Nanobody mutations against the antitoxin HicB

Target, HicB from Fibrobacter (possibly a single domain): MNYVARFFKDGDGIGVEFPDVPGAFTCADSMEEAKQMAKECLDGVLSVMLDRRDPLPEAKTKADPKRRLFPVFVDERLAIAYSVFEARRGKSAAEISRRMGISRQAYQRLEDPKSSLSVSTLIKLADALGKKLEVRLV

Starting nanobody: QVQLVETGGGLVQPGGSLRLSCTASGFTSGTGIMTWYRQAPGKQRELVAVIPSNGRYGNYTDSVRGRFTISRDNTKNMVYLQMNSLKPEDTAVYYCNVWFDRSWGQGTQVTVSS

Computed backbone of the complex, before any changes:
Amino acid sequence: MNYVARFFKDGDGIGVEFPDVPGAFTCADSMEEAKQMAKECLDGVLSVMLDRRDPLPEAKTKADPKRRLFPVFVDERLAIAYSVFEARRGKSAAEISRRMGISRQAYQRLEDPKSSLSVSTLIKLADALGKKLEVRLV
Amino acid sequence: QVQLVETGGGLVQPGGSLRLSCTASGFTSGTGIMTWYRQAPGKQRELVAVIPSNGRYGNYTDSVRGRFTISRDNTKNMVYLQMNSLKPEDTAVYYCNVWFDRSWGQGTQVTVSS
Repeated sequence: MNYVARFFKDGDGIGVEFPDVPGAFTCADSMEEAKQMAKECLDGVLSVMLDRRDPLPEAKTKADPKRRLFPVFVDERLAIAYSVFEARRGKSAAEISRRMGISRQAYQRLEDPKSSLSVSTLIKLADALGKKLEVRLV
Repeated sequence: QVQLVETGGGLVQPGGSLRLSCTASGFTSGTGIMTWYRQAPGKQRELVAVIPSNGRYGNYTDSVRGRFTISRDNTKNMVYLQMNSLKPEDTAVYYCNVWFDRSWGQGTQVTVSS
């Protein structure tokens, strides 16, 4: 899961914004710091959005180094939690938790990026959601 | 191991203000996002605010935007939450946290009532 950031000159520093993520902007004093701050900005904004149960933003902007448009990867724990929430969208959490044989409260932890999820838990979750689990190392 | 100590909670009237403080220790100083959460009785813990490692541009849940301000002091590994225009629905135990660390402090109770 990644979103493209636009890096631009901002006085003596570097400004950062995400065309596809409303309210995601930051700045830094150098390009190296700006890349780190872009990741923290994206993770922070998406964490607030997931907590509010907002729809995952559509990633429409393509990377283009000539226009200083670079991909920024979401923290993997946040990306997994948001993906689980999106896969359940339009389905009852009570229904999914019942299919998994766990409490409603235990299910809510599976949509929480602070939770630790095992591979076997992800497999059961995908089955309960009627989804396929695909894992790639890129 | 990260250790978190929240302070500054109390009883306040609607429209009042409080400033929460958090001391974090046991991690590499000045790194990572810091956060405030809150939990009302019988409810799930909810995210209130986040602040990046350079201390610029906090982000907030909608119900507190414009009323609360998150800040940090990286030289002291402290994070703050300035809470203004407090409402009864802000009543909760408030927790600070370091990005995705699973450790929690005791929290600090905020009670907003007449």

The site spans the target's strand residues F25 to A28, a helical face from E33 to R52, and patches around R77 and K114. Numbering is sequential along each chain, with no antibody scheme applied. All structures and outcomes are computed, not measured, and reflect a prediction model's assessment of each variant's interface. Each design mutates the incumbent, the best binder so far, initially the starting nanobody.

Design 1. In the binder's CDR2, N54 hydrogen-bonds to the backbone of target C27 and lies against target M37. What does N54P do? Result: It is strongly disfavored by the calculation, and no reliable pose emerges. Proline lacks the side-chain amide and constrains the backbone, either of which could unsettle the loop.

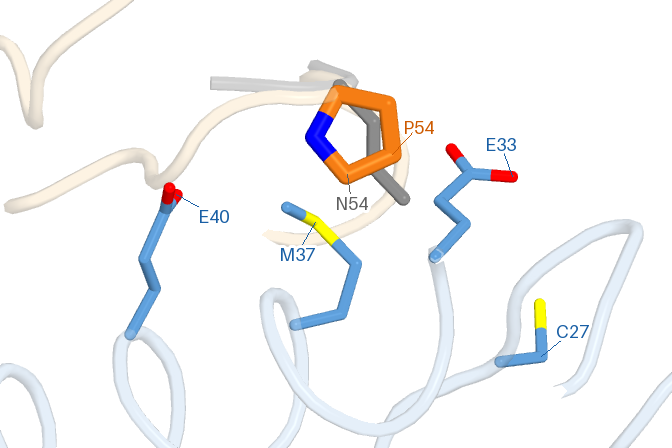
N54P laid onto the earlier pose near target C27 and M37, with the old side chain gray, the new one orange and target residues blue. Only one of the repeated predictions is pictured each time, with dashes for its possible hydrogen bonds; some don't hold up in repeat predictions, and the text doesn't count them.

Design 2. CDR3 residue D101 hydrogen-bonds through its backbone to target K114. How does D101I compare? Result: It ranks lower. The backbone bond survives, while binder N97 loses its own bond to K114. A hydrophobic, branched side chain may suit this spot poorly, though the contacts do not establish why.

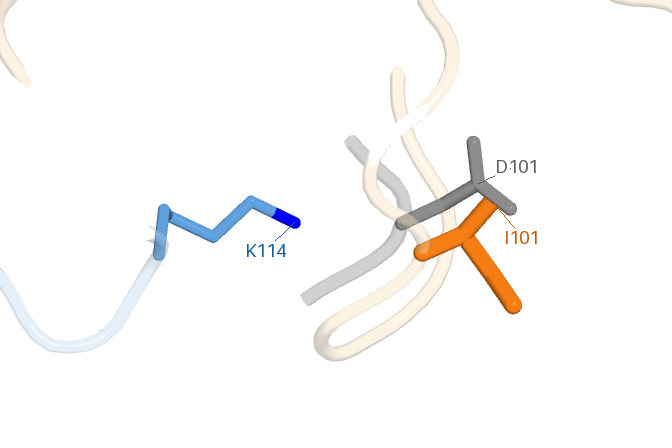
D101I beside target K114.

Design 3. F100, also in CDR3, rests against target D75 and R77. What follows from F100T? Result: The variant is predicted to bind worse. Threonine only grazes target K114 and is probably too short to reach the surface the ring covered.

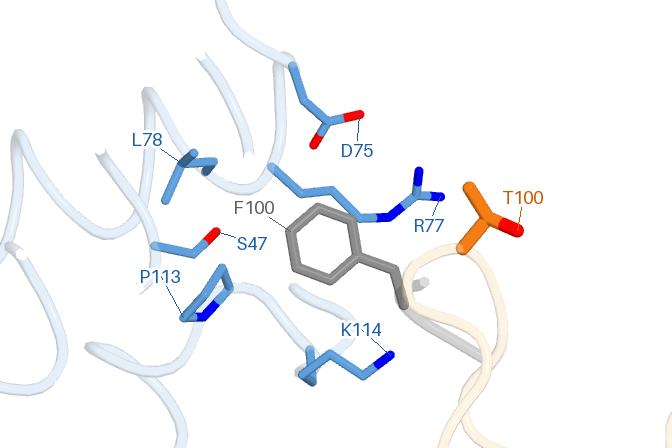
F100T with target D75, R77 and K114.

Design 4. G32 in CDR1 makes only glancing contact with target E40. How does G32S fare? Result: The calculation favors it, and it becomes the incumbent. Serine has no persistent target contact. Binder N59 leaves target V48, and binder R65 moves away from the like-charged target R52. Less repulsion or a less flexible loop might help, but no new contact explains the gain.

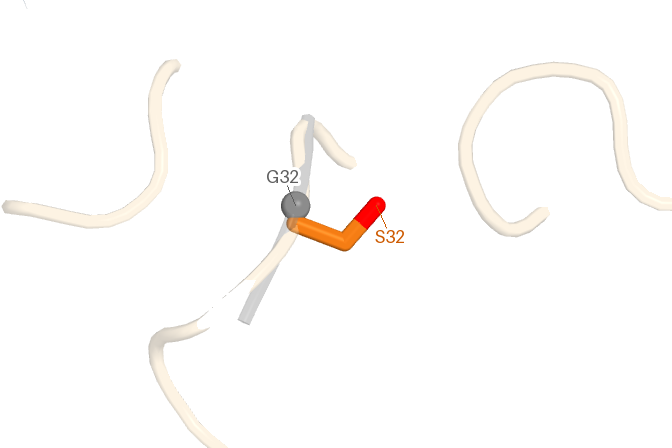
G32S, with no target residue near enough to draw.

Design 5. The binder's I33, in CDR1, lies against target E40. What happens with I33K? Result: It ranks far lower, with no dependable pose. Lysine could in principle pair with the glutamate, so the outcome suggests that nonpolar packing matters more here than complementary charge.

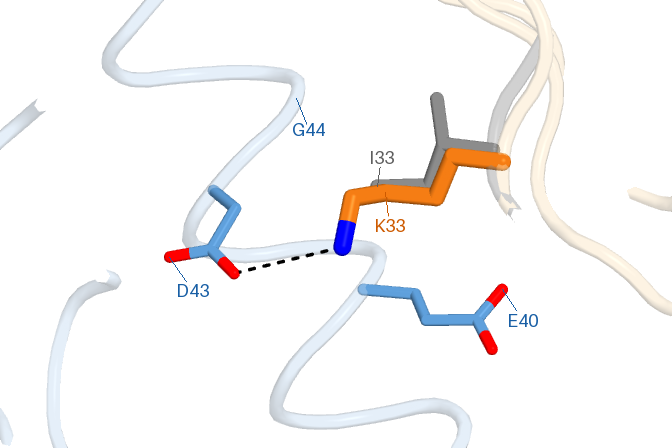
I33K near target E40, D43 and G44.

Design 6. R56 in CDR2 touches target C27 and forms a salt bridge with target D29. What is the effect of R56W? Result: Predicted binding is much worse. Tryptophan contacts target C27 and A28 but cannot form the salt bridge, the likeliest cost. Binder Y57 also slips off C27, and binder R65 again approaches target R52.

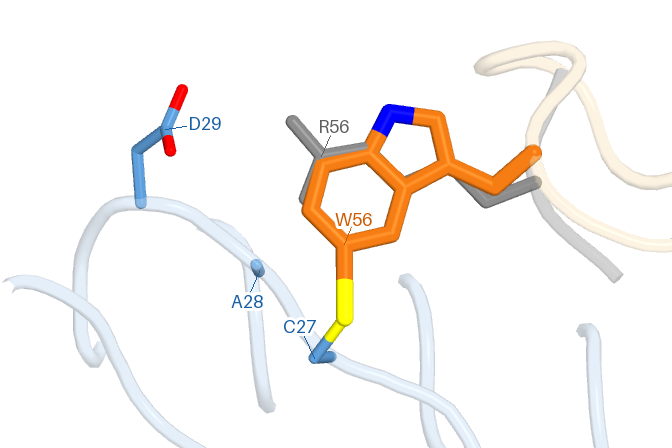
R56W with target C27, A28 and D29.

Design 7. In the incumbent, binder F100 covers target D75, R77, L78, P113 and K114. Where does F100S rank? Result: It falls far below the incumbent. Serine holds no lasting contact, and losing that coverage apparently outweighs gains elsewhere, including a backbone hydrogen bond from binder V98 to target K114.

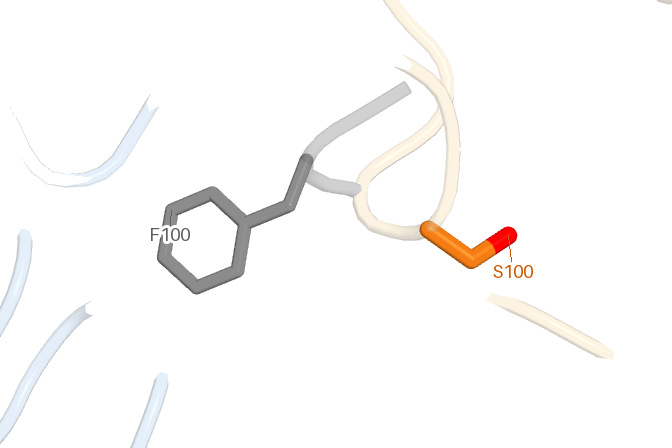
F100S, with the old binder laid onto the new pose and no target residue near enough to draw.

Design 8. CDR3 residue R102 hydrogen-bonds to target S116. How does R102N change things? Result: It ranks higher and takes over as incumbent, carrying G32S along. Asparagine bonds to the backbone of target K114 instead. A short, neutral amide plausibly fits better than a long cation near target R77 and K114, both positive.

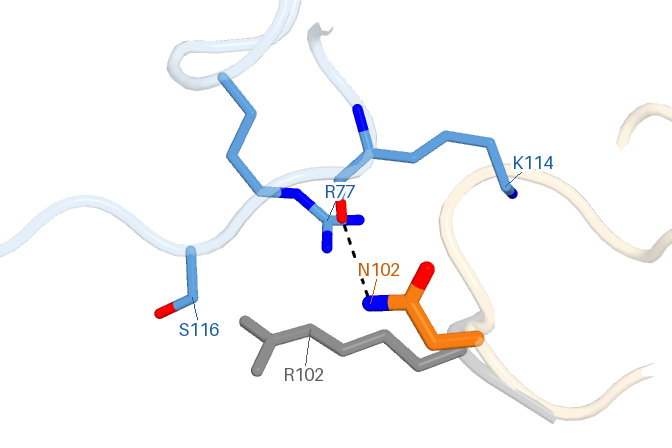
R102N with target R77, K114 and S116.

Design 9. Binder F100 still spans the target patch from D75 and R77 to K114. What does F100E do? Result: The ranking is essentially unchanged, so the incumbent stays. Glutamate makes a backbone hydrogen bond with target R77, and binder V98 and W99 gain backbone bonds to target K114. These may offset the lost packing of the ring, of binder Y37 on K114, and of binder V50 on target V48.

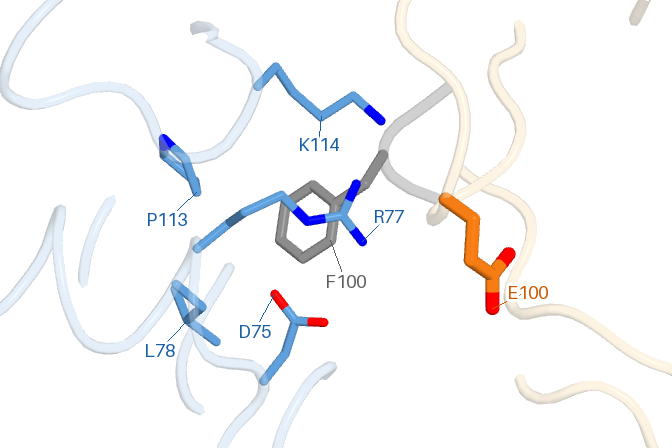
F100E with target D75, R77 and K114.

Design 10. With binder I33 resting on target E40, how does the smaller side chain of I33V compare? Result: It is disfavored by the calculation. Valine still touches E40, but binder V50 loses target V48 and binder F100 loses target K114, although binder V98 gains a backbone bond there. The missing carbon may subtly change how the nanobody sits.

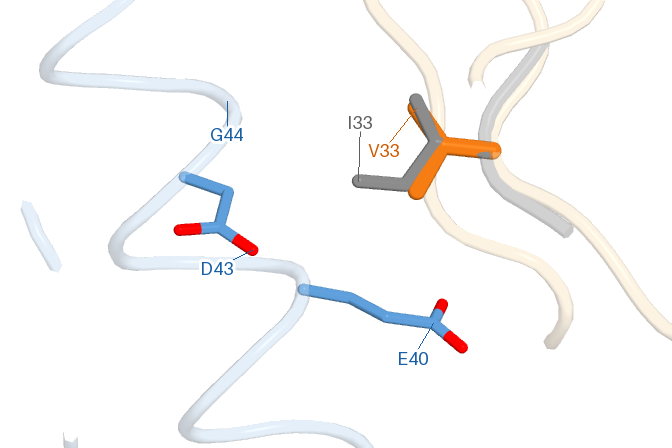
I33V beside target E40, D43 and G44.

Design 11. Binder N54 bonds to the backbone of target C27 and touches target M37. What comes of N54I? Result: It is predicted to bind far worse, and its pose is uncertain. Isoleucine could pack against methionine but, like proline, offers no side-chain hydrogen bond. Together the two variants point to the amide as an anchor.

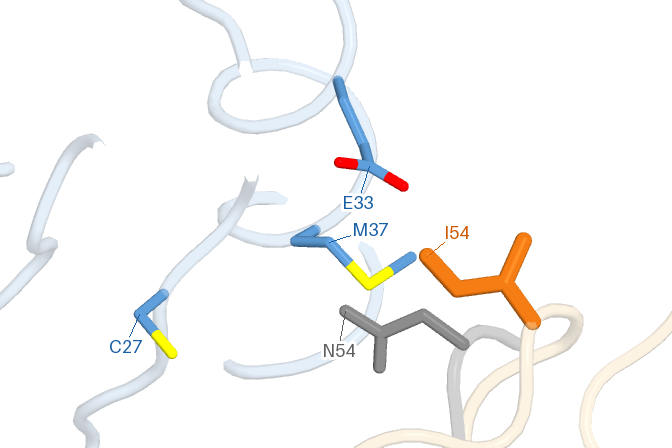
N54I near target C27, E33 and M37.

Design 12. S53 in CDR2 hydrogen-bonds to target E40 through both backbone and side chain. How does S53G fare? Result: The calculation heavily disfavors it. The backbone bond remains, but the hydroxyl's bond is gone, as is the bond from binder N102 to target K114. The hydroxyl probably helps hold the carboxylate, and glycine may also loosen the loop.

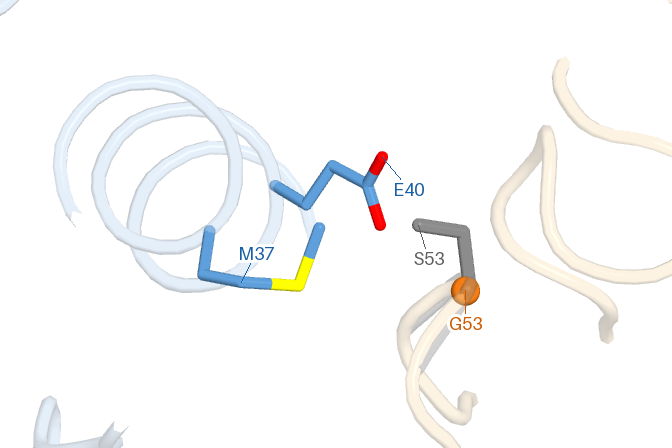
S53G with target M37 and E40.

Design 13. Binder D101 meets target K114 through its backbone. What is the effect of D101Q? Result: It ranks about level with the incumbent, which is retained. The backbone bond persists, binder N59 gains contact with target V45, and binder N97 loses its bond to K114. D101I loses that bond too, so isoleucine's nonpolar character or shape is the likelier reason for its lower rank.

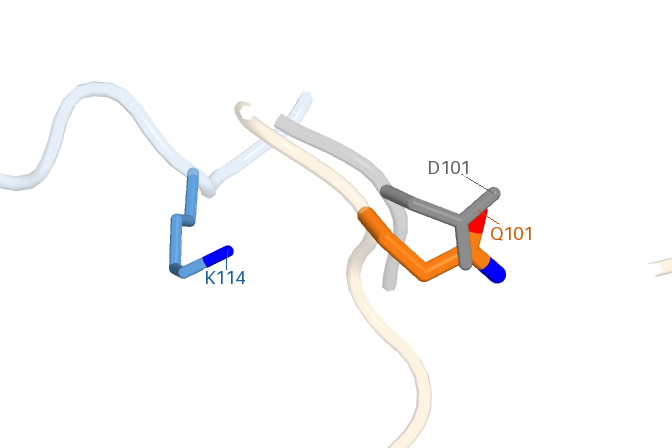
D101Q beside target K114.

Design 14. Binder I33 contacts target E40, with target D43 nearby. What happens with I33R? Result: It ranks much lower. Arginine touches both acids and forms a salt bridge with D43, while binder Q44 and W99 gain hydrogen bonds to target Q108 and D75, respectively. However, binder V50 loses target V48, and binder F100 and N102 lose target K114. As with lysine, a long charged side chain seems to fit badly, even when it finds a partner.

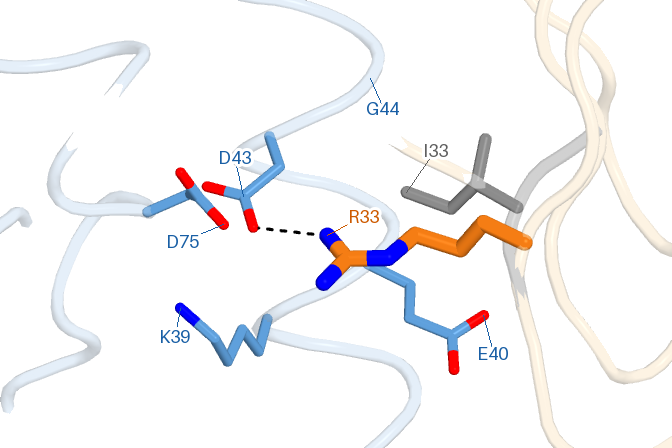
I33R with target E40, D43 and D75.

Design 15. Binder F100 lies across target D75, R77, L78, P113 and K114. How does F100L compare? Result: It is predicted to bind better and becomes the incumbent, keeping G32S and R102N. Leucine contacts only target R77 and P113. Binder W99 now touches target D75 and trades packing on target S47 for a hydrogen bond, while binder N59 meets target V45. Leucine may retain enough reach while letting its neighbor settle.

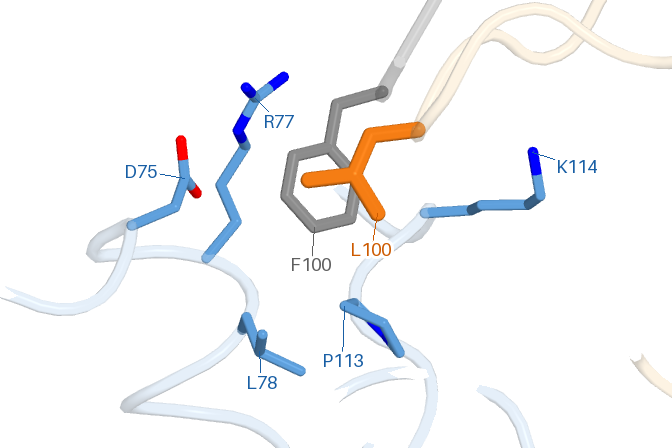
F100L with target D75, R77 and P113.

Design 16. Binder D101 retains its backbone bond to target K114. What follows from D101S? Result: Predicted binding hardly changes, and the mutation is not carried forward. Serine merely brushes K114, and binder Y37 and N97 lose their contacts with it, while binder N102 gains packing there. As with glutamine, a neutral polar residue appears sufficient.

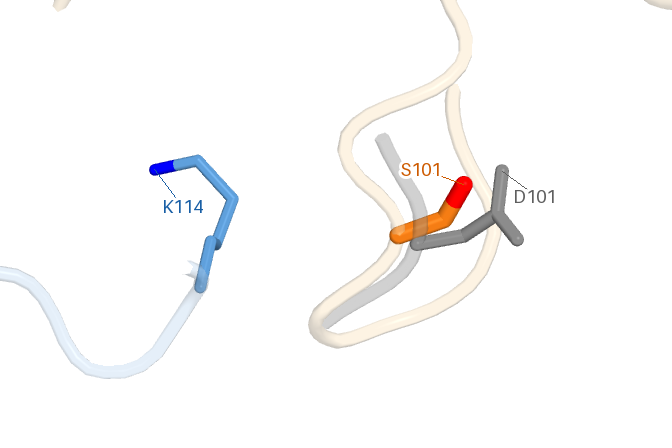
D101S beside target K114.

Design 17. Binder I33 continues to sit against target E40. Where does I33L rank? Result: It roughly ties the incumbent and does not replace it. Leucine touches target E40 and D43, while binder V50 loses target V48. That loss also accompanies valine and arginine, so it cannot alone explain their lower ranks. Matching isoleucine's size and nonpolar character seems to count for more.

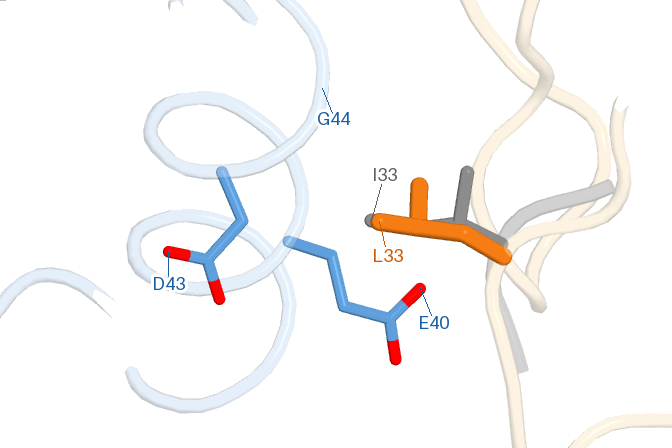
I33L with target E40, D43 and G44.

The best overall is design 15, G32S/F100L/R102N, which ranks far above the starting nanobody and has a confidently predicted interface.

Final sequence: QVQLVETGGGLVQPGGSLRLSCTASGFTSGTSIMTWYRQAPGKQRELVAVIPSNGRYGNYTDSVRGRFTISRDNTKNMVYLQMNSLKPEDTAVYYCNVWLDNSWGQGTQVTVSS

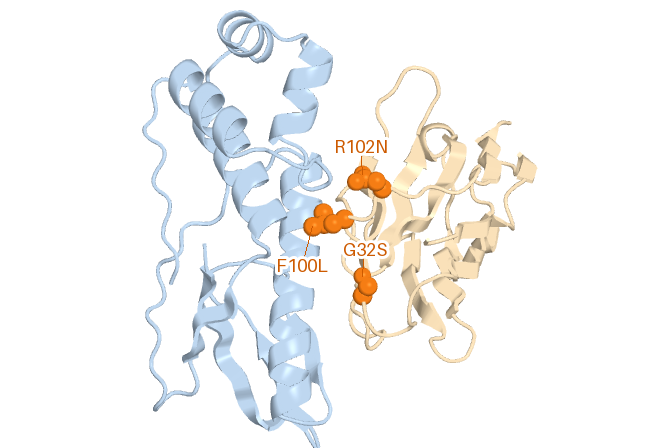
The final complex, with the target pale blue, the binder pale orange and the side chains that differ from the start as orange spheres.

Against this target, the predictions favor keeping the binder's polar CDR2 contacts: the S53 hydroxyl on target E40, the N54 amide on the backbone of target C27, and the R56 salt bridge to target D29. Every replacement tried at these positions ranks far lower. In CDR1, they favor serine over glycine at 32 and isoleucine or leucine at 33. Valine there is disfavored, and lysine and arginine strongly so, despite the acidic surface opposite.

In CDR3, they favor a residue at 100 long enough to reach target R77. Leucine does best, phenylalanine and glutamate are comparable, and serine and threonine are to be avoided. Position 101 tolerates the polar residues tried but disfavors isoleucine, and 102 prefers asparagine, bonded to the backbone of target K114, over arginine. Binder L47, V50, Y57, D62 and W99 also contribute contacts in the modelled complex, but they are never mutated, so their preferences remain untested.